The target was the FAD assembly factor SdhE from a Rhodospirillaceae bacterium.

Target sequence: MPAPLDIRRRQVRFRCWHRGTREMDLLLGRFADEHLVDLTEEGLGQLEALLEAPDPQLYAWYSGREPVPATYDTFVMRLFKNFRFTPPQP

Starting binder sequence: MELEREFKRFIEEFTKEVKELIEYLKRGDLDPYVIELVKLMLRYKGYYERRFRNLKGDLRELRELVREMREALEELMELYEEVKRAA

Structure prediction before any mutation:
Amino acid sequence: MPAPLDIRRRQVRFRCWHRGTREMDLLLGRFADEHLVDLTEEGLGQLEALLEAPDPQLYAWYSGREPVPATYDTFVMRLFKNFRFTPPQP
Amino acid sequence: MELEREFKRFIEEFTKEVKELIEYLKRGDLDPYVIELVKLMLRYKGYYERRFRNLKGDLRELRELVREMREALEELMELYEEVKRAA
Repeated sequence: MPAPLDIRRRQVRFRCWHRGTREMDLLLGRFADEHLVDLTEEGLGQLEALLEAPDPQLYAWYSGREPVPATYDTFVMRLFKNFRFTPPQP
Repeated sequence: MELEREFKRFIEEFTKEVKELIEYLKRGDLDPYVIELVKLMLRYKGYYERRFRNLKGDLRELRELVREMREALEELMELYEEVKRAA
């Protein structure tokens, strides 16, 4: 039982660190390194679903530039919005 | 160029491992973690191939691409070995 969840966490961590821009890699990767170990199976599913959204959309939700749709207004989204992140210099 | 050869070796390794996992799935064990790993590996193989094709002769960008791909492949191979042991 626990081994599949650990493999699933490792797959999600990989997705978080490999978004394709330095900014999003650091935002999502550091969030994952801070919170993934503590997520339940439900929380991990919420993060998996969130990661399917386009990164510009994720950032607009994170920054508060756009409201979070009800389908994404989950425990994990609230953790993500509260996560402190300083973008790297260009 | 040595960096270009290294890139191509990594792409060949991605392809080989994906084929092994697909053959595993064809034998009738539709492990959802193996399926998700195949999807993940194919996503990143395509991503790295597109970045390589889109280089504008910038050796700094090629060096960065190879570095990123090496790190990603190391992580994926660790994950692949865990998935294989669980299967």

All structures and changes in binding described here were predicted by computation, and none was observed in an experiment.

## Mutant 1: E82A

E82A, in the binder's third helix, improved the modelled interface. The starting design could not be placed reliably on the target, whereas this mutant could, with Ala82 grazing target Ile7 and Arg10. A small, nonpolar side chain may have suited the neighbourhood of Ile7 better than a carboxylate did. The mutant became the running best.

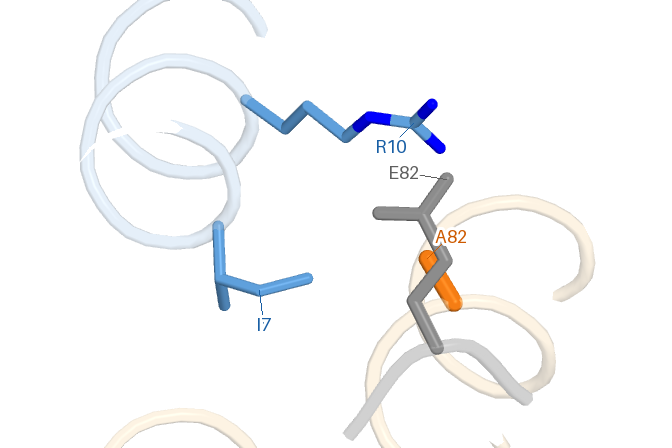
E82A beside target Ile7 and Arg10, with the old side chain in gray, the new one in orange and target residues in blue. These views use one predicted model apiece and draw its polar contacts as dashes; some don't hold up in repeat predictions, and the text doesn't count them.

## Mutant 2: A72S

With A72S, also in helix 3, the modelled interface deteriorated. Ala72 had rested against target Phe14, and the serine mutant had no dependable docking position. Serine adds only a hydroxyl, but that group was probably costly to strip of water beside an aromatic ring. Alanine was kept.

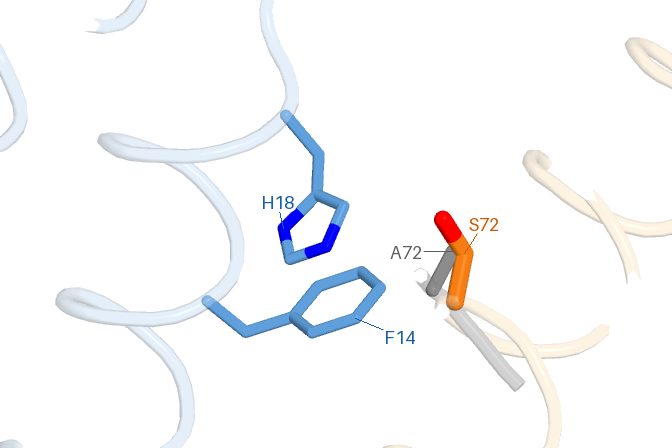
A72S with target Phe14 and His18.

## Mutant 3: Y44F

Y44F, in helix 2, caused a large deterioration in the modelled interface. Tyr44 had lain against target Phe14 and His18 and formed a hydrogen bond to the His18 backbone. Phenylalanine retains the ring without the hydroxyl, and the binder's placement became uncertain, suggesting that the ring alone was insufficient here.

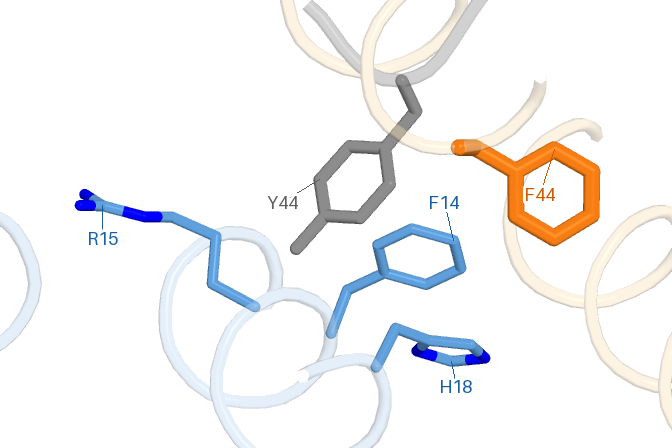
Y44F near target Phe14, Arg15 and His18.

## Mutant 4: Y33E+A82R+R85V

The modelled interface deteriorated sharply with Y33E+A82R+R85V, and no reliable complex emerged. Tyr33 in helix 2 had covered target Pro4 and Ile7, while Ala82 and Arg85 in helix 3 lay near target Arg10. The mutations removed one positive charge near Arg10 but introduced another, and offered a carboxylate to a nonpolar patch. Their separate effects could not be distinguished.

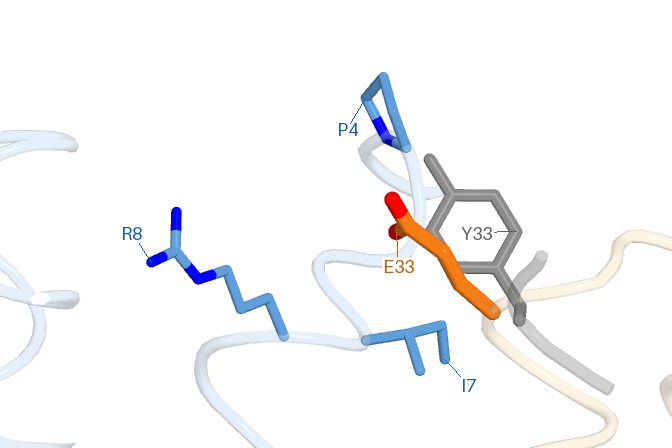
The Y33E mutation with target Pro4, Ile7 and Arg8.

## Mutant 5: Y44M

Y44M led to a severe deterioration of the modelled interface, leaving the binder without a well-defined position. Methionine is hydrophobic and flexible, but it has neither the flat ring that Tyr44 presented to target Phe14 and His18 nor a hydroxyl. Hydrophobic bulk apparently could not substitute for tyrosine.

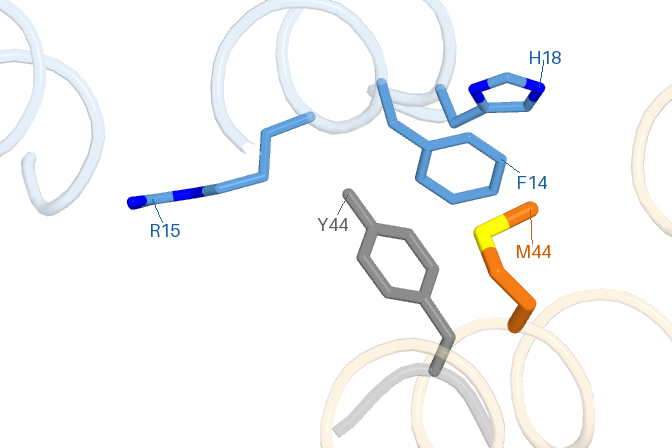
Y44M alongside target Phe14, Arg15 and His18.

## Mutant 6: L76N

When L76N was made in helix 3, the modelled interface deteriorated greatly. Leu76 had been part of the nonpolar surface around target Phe14, and with asparagine the docking became unreliable. A shorter, polar amide was probably a poor lining for this side of the ring.

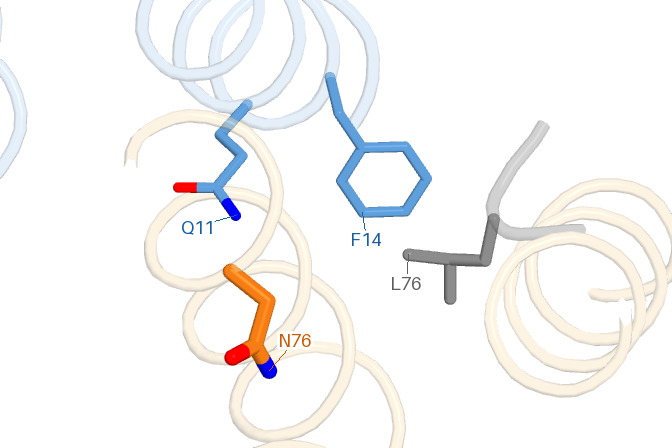
L76N, superimposed on the earlier design's pose, with target Gln11 and Phe14.

## Mutant 7: L40M

L40M, in helix 2, made the modelled interface deteriorate. Leu40 had contacted target Phe14 and Arg15, but the mutant yielded no trustworthy arrangement. Since both side chains are hydrophobic, methionine's longer, unbranched shape may have been the difficulty. The E82A design remained the running best.

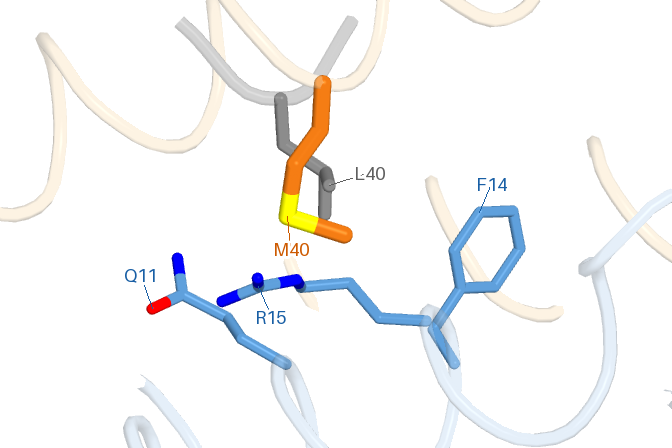
L40M next to target Gln11, Phe14 and Arg15.

## Mutant 8: Y33L

The modelled interface improved with Y33L. Leucine preserved tyrosine's contacts with target Pro4 and Ile7, reached target Arg8, and hydrogen-bonded through its backbone to target Gln11. The smaller side chain may have let helix 2 settle closer. Elsewhere, binder Arg85 no longer sat close to the like charge of target Arg10, and binder Ala86 loosened its contact with target Pro2. Y33L joined E82A in the running best.

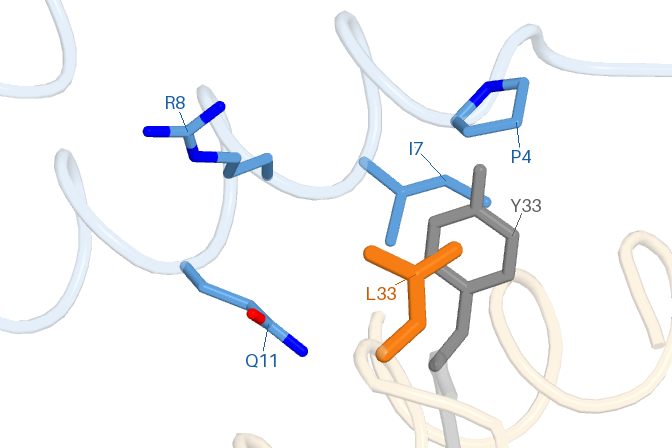
Y33L among target Pro4, Ile7, Arg8 and Gln11.

## Mutant 9: L33I

L33I brought a deterioration in the modelled interface. Isoleucine still met target Pro4 and Ile7 but lost the contact with Arg8 and the backbone hydrogen bond to Gln11. Because the two residues are isomers, the comparison pointed to shape: isoleucine branches nearer the backbone, which may have hindered a close approach.

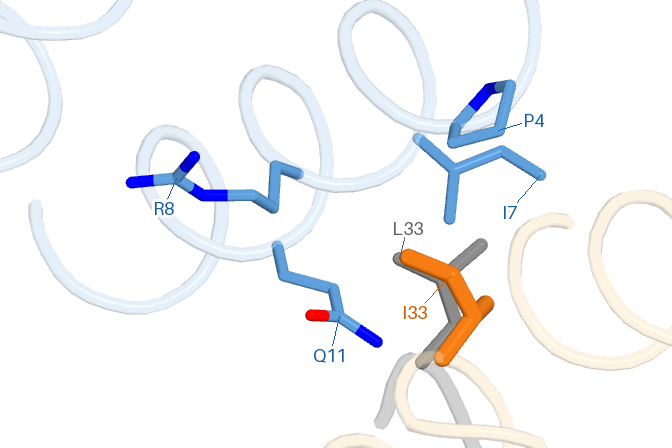
L33I with target Pro4, Ile7, Arg8 and Gln11.

## Mutant 10: E23R

After E23R, in helix 1, the modelled interface deteriorated markedly. Glu23 had made no persistent contact with the target, yet the mutant could not be docked with any certainty. The contacts did not explain this result, although reversing a charge can disturb a binder's own helices or its overall electrostatics.

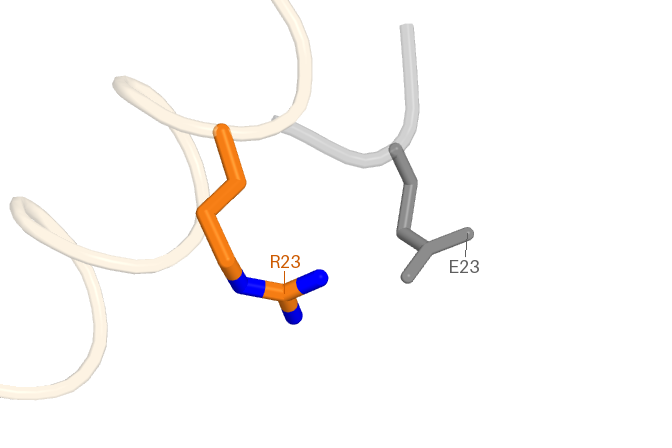
E23R, superimposed on the earlier design's pose, with no target residue near enough to draw.

## Mutant 11: I22E+R85A+A86H

I22E+R85A+A86H improved the modelled interface. At the end of helix 3, Ala86 had only brushed target Pro2 and Ile7, whereas the larger His86 lay against target Pro4 and Ile7. R85A removed a marginal contact with target Met1, and binder Leu79 gained contact with target Phe14. Position 22, in helix 1, had no lasting target contact before or after.

Better coverage of the nonpolar patch and less positive charge facing an arginine-rich helix were both plausible causes, but neither was isolated. All three mutations were carried forward.

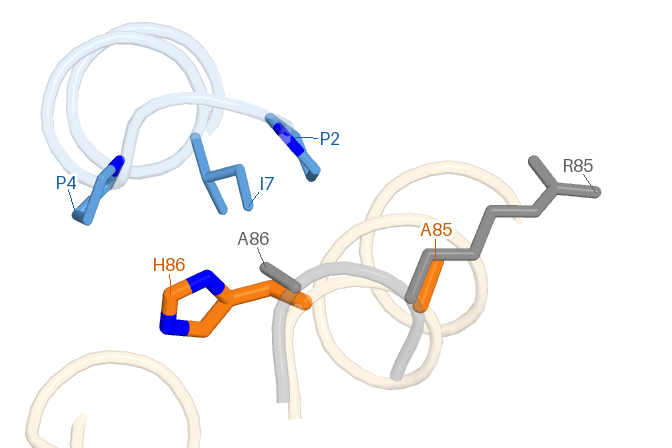
A86H+R85A near target Pro2, Pro4 and Ile7.

## Mutant 12: L33Y

The reversion L33Y made the modelled interface deteriorate substantially. Tyrosine again touched target Pro4 and Ile7 without the Arg8 contact or the backbone hydrogen bond to Gln11, and binder Leu79 came away from target Phe14. Leucine's predicted advantage thus held in a second sequence background.

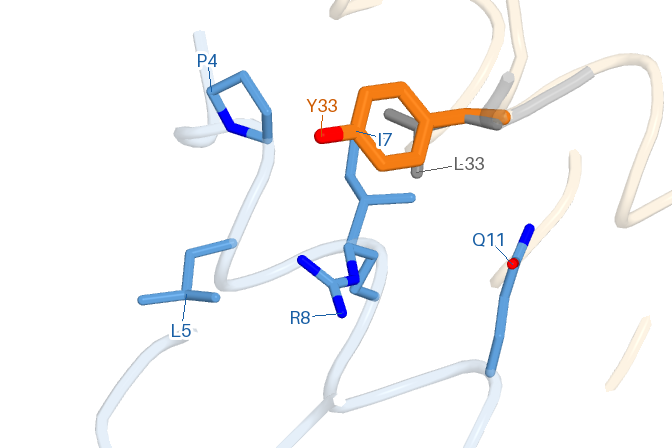
L33Y beside target Pro4, Leu5, Ile7, Arg8 and Gln11.

## Mutant 13: E36L+E78Q

A large deterioration of the modelled interface followed E36L+E78Q. In helix 2, Leu36 kept glutamate's faint contact with target Gln11 and also grazed Arg15. In helix 3, Gln78 skimmed target Arg10, as Glu78 had. These small shifts hardly explained the outcome, but removing two negative charges near target arginines may have reduced longer-range attraction. Both glutamates were retained.

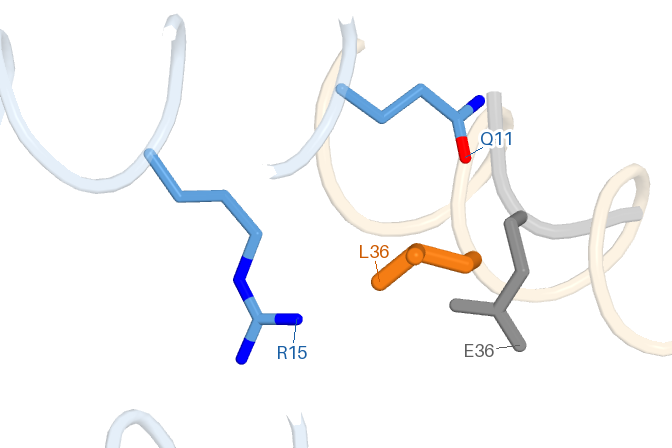
The E36L mutation with target Gln11 and Arg15.

## Mutant 14: E75A

With E75A, in helix 3, the modelled interface deteriorated. Glu75 had leaned on target Phe14 and His18 and hydrogen-bonded to the histidine. Alanine preserved only the Phe14 contact, so the loss of reach and polarity was a likely cause.

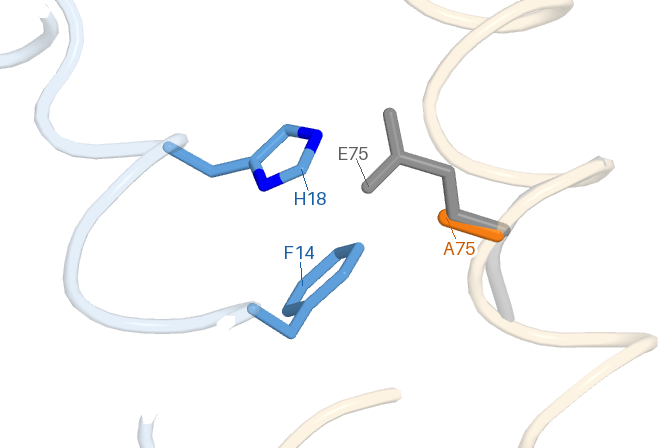
E75A next to target Phe14 and His18.

## Mutant 15: E75A+E78I+H86W

The modelled interface deteriorated severely with E75A+E78I+H86W, and the binder's position could no longer be resolved. E75A had already been unfavorable alone. In addition, E78I removed a negative charge near target Arg10, and H86W put a bulkier ring where histidine had met target Pro4 and Ile7. Either might have deepened the loss.

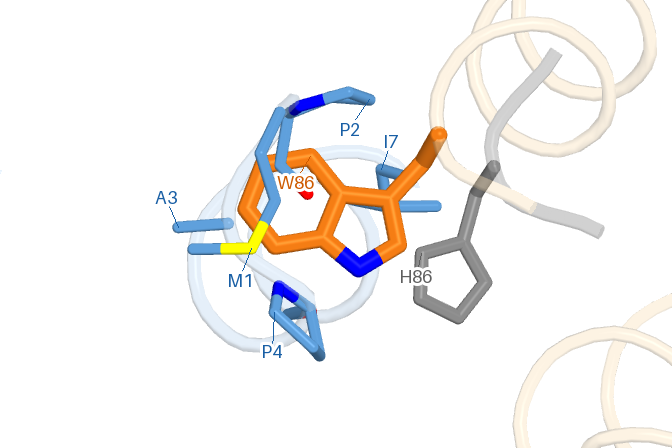
H86W, superimposed on the earlier design's pose, with target Met1, Pro2, Ala3, Pro4 and Ile7.

## Mutant 16: K16E+L40N

K16E+L40N produced an improvement in the modelled interface. Leu40 had rested on target Phe14 and Arg15; Asn40 kept the Phe14 contact and hydrogen-bonded to both the backbone and side chain of target Gln11. An amide can donate and accept hydrogen bonds, which suits a glutamine partner.

The surroundings also shifted. Binder Leu37 gained a backbone hydrogen bond to target Gln11, and binder Arg43 met target Arg15 while losing its salt bridge to target Glu52. Target His18 now contacted binder Tyr47 and lost its packing and hydrogen bond with Tyr44, so that bond was dispensable in this setting. Position 16, in helix 1, stayed out of the interface, although its charge reversal could have contributed. Both mutations entered the running best.

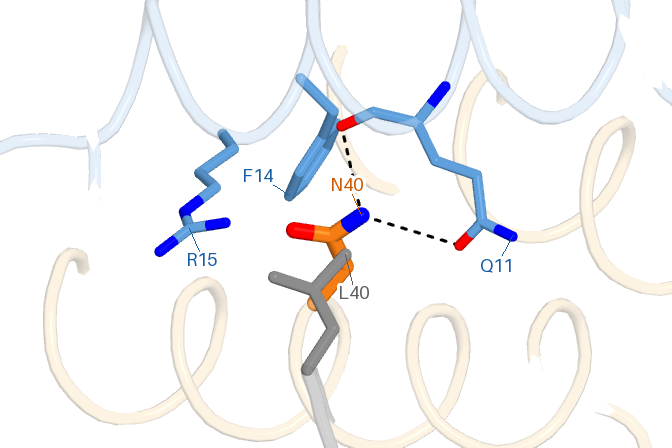
The L40N mutation with target Gln11, Phe14 and Arg15.

## Mutant 17: Y44L

Y44L caused the modelled interface to deteriorate greatly. Leucine touched both target Phe14 and His18, where tyrosine now met only Phe14, and binder Leu79 regained contact with Phe14. However, binder Ala72 left that ring, and binder Glu78 lost a salt bridge to target Arg10. Tyrosine may therefore have helped to seat the binder so that helix 3 engaged fully.

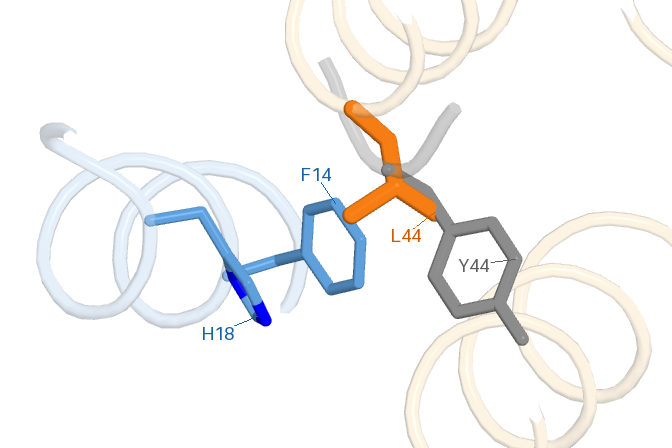
Y44L beside target Phe14 and His18.

## Mutant 18: E36K+N40T+Y44E

With E36K+N40T+Y44E, all in helix 2, the modelled interface deteriorated sharply. Glu36 had formed a salt bridge with target Arg15; Lys36 placed a like charge there, despite pairing with target Glu48 and making a backbone hydrogen bond to target Gln11. Thr40 retained contact with target Phe14 but lacked asparagine's bonds to Gln11, and Glu44 set a charge against target Phe14 and His18. Binder Leu33 and Leu37 also lost their backbone bonds to Gln11, and Leu33 left target Pro4. No single mutation could be blamed.

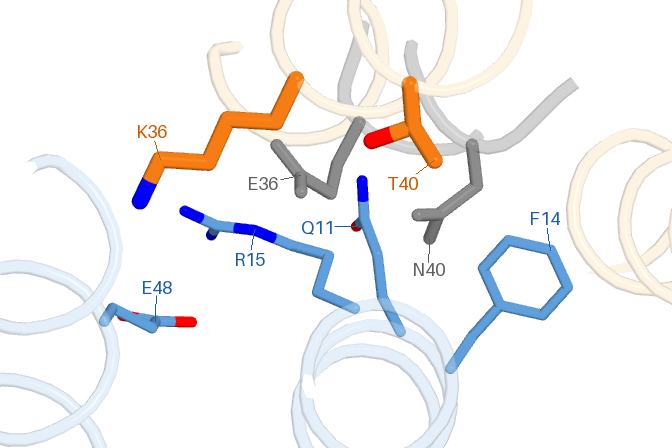
E36K+N40T with target Gln11, Phe14, Arg15 and Glu48.

## Mutant 19: F14A

F14A, in the binder's first helix, improved the modelled interface. Neither the binder's own Phe14 nor the alanine replacing it made sustained contact with the target. Binder Ala82 gained contact with target Pro2, while binder Glu75 moved off target Phe14. The effect was presumably indirect, perhaps an adjustment among the binder's helices, and the contacts left its cause unclear. The mutation was kept.

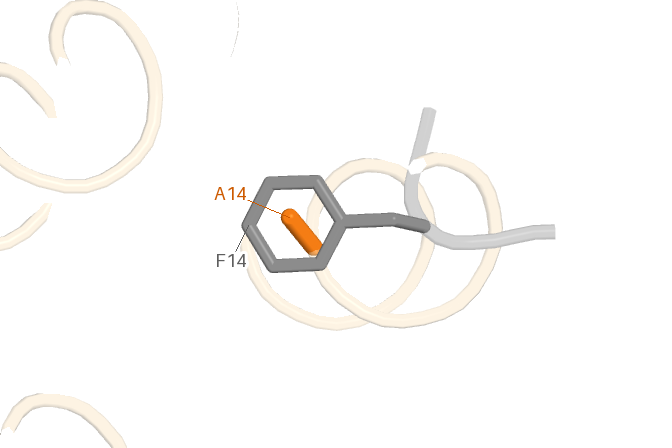
F14A in the binder, with no target residue near enough to draw.

## The resulting design

Mutant 19 was the best overall, carrying F14A+K16E+I22E+Y33L+L40N+E82A+R85A+A86H. Its modelled interface was well defined and greatly improved over the start.

Final binder sequence: MELEREFKRFIEEATEEVKELEEYLKRGDLDPLVIELVKNMLRYKGYYERRFRNLKGDLRELRELVREMREALEELMELYEAVKAHA

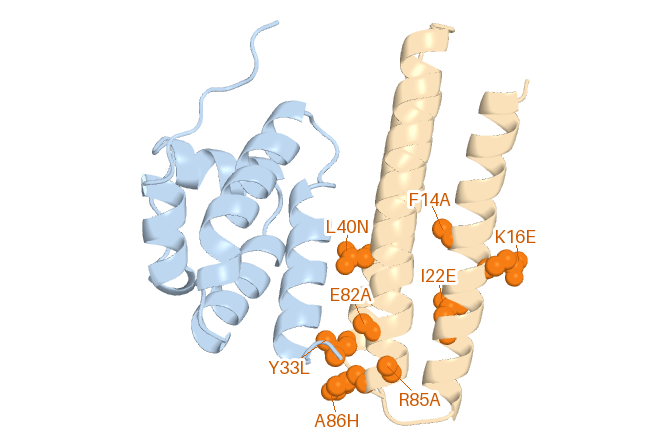
The whole final complex, with the target in pale blue, the binder in pale orange and side chains that differ from the start as orange spheres.

## What the predictions favored

The predictions favored a binder whose second and third helices surrounded target Phe14 with Tyr44, a small Ala72 and a hydrophobic Leu76. Target Gln11 called for polar partners, supplied by the Asn40 amide and the backbones of Leu33 and Leu37. The nonpolar patch at target Pro2, Pro4 and Ile7 suited Leu33 and a small Ala82, with His86 alongside. Acidic binder residues complemented the target's arginines, Glu36 pairing with Arg15, and Glu75 and Glu78 with Arg10. Binder Tyr47 and Tyr48 covered target His18, and Tyr47 hydrogen-bonded to target Asp25, although neither tyrosine was varied.

The predictions disfavored every replacement tried for binder Tyr44, polar residues at 72 and 76, isoleucine or tyrosine at 33, and methionine at 40. They also argued against giving up the glutamates at 36, 75 and 78, though only Glu75 was tested alone, and against arginine at 23, even though that position lay outside the interface.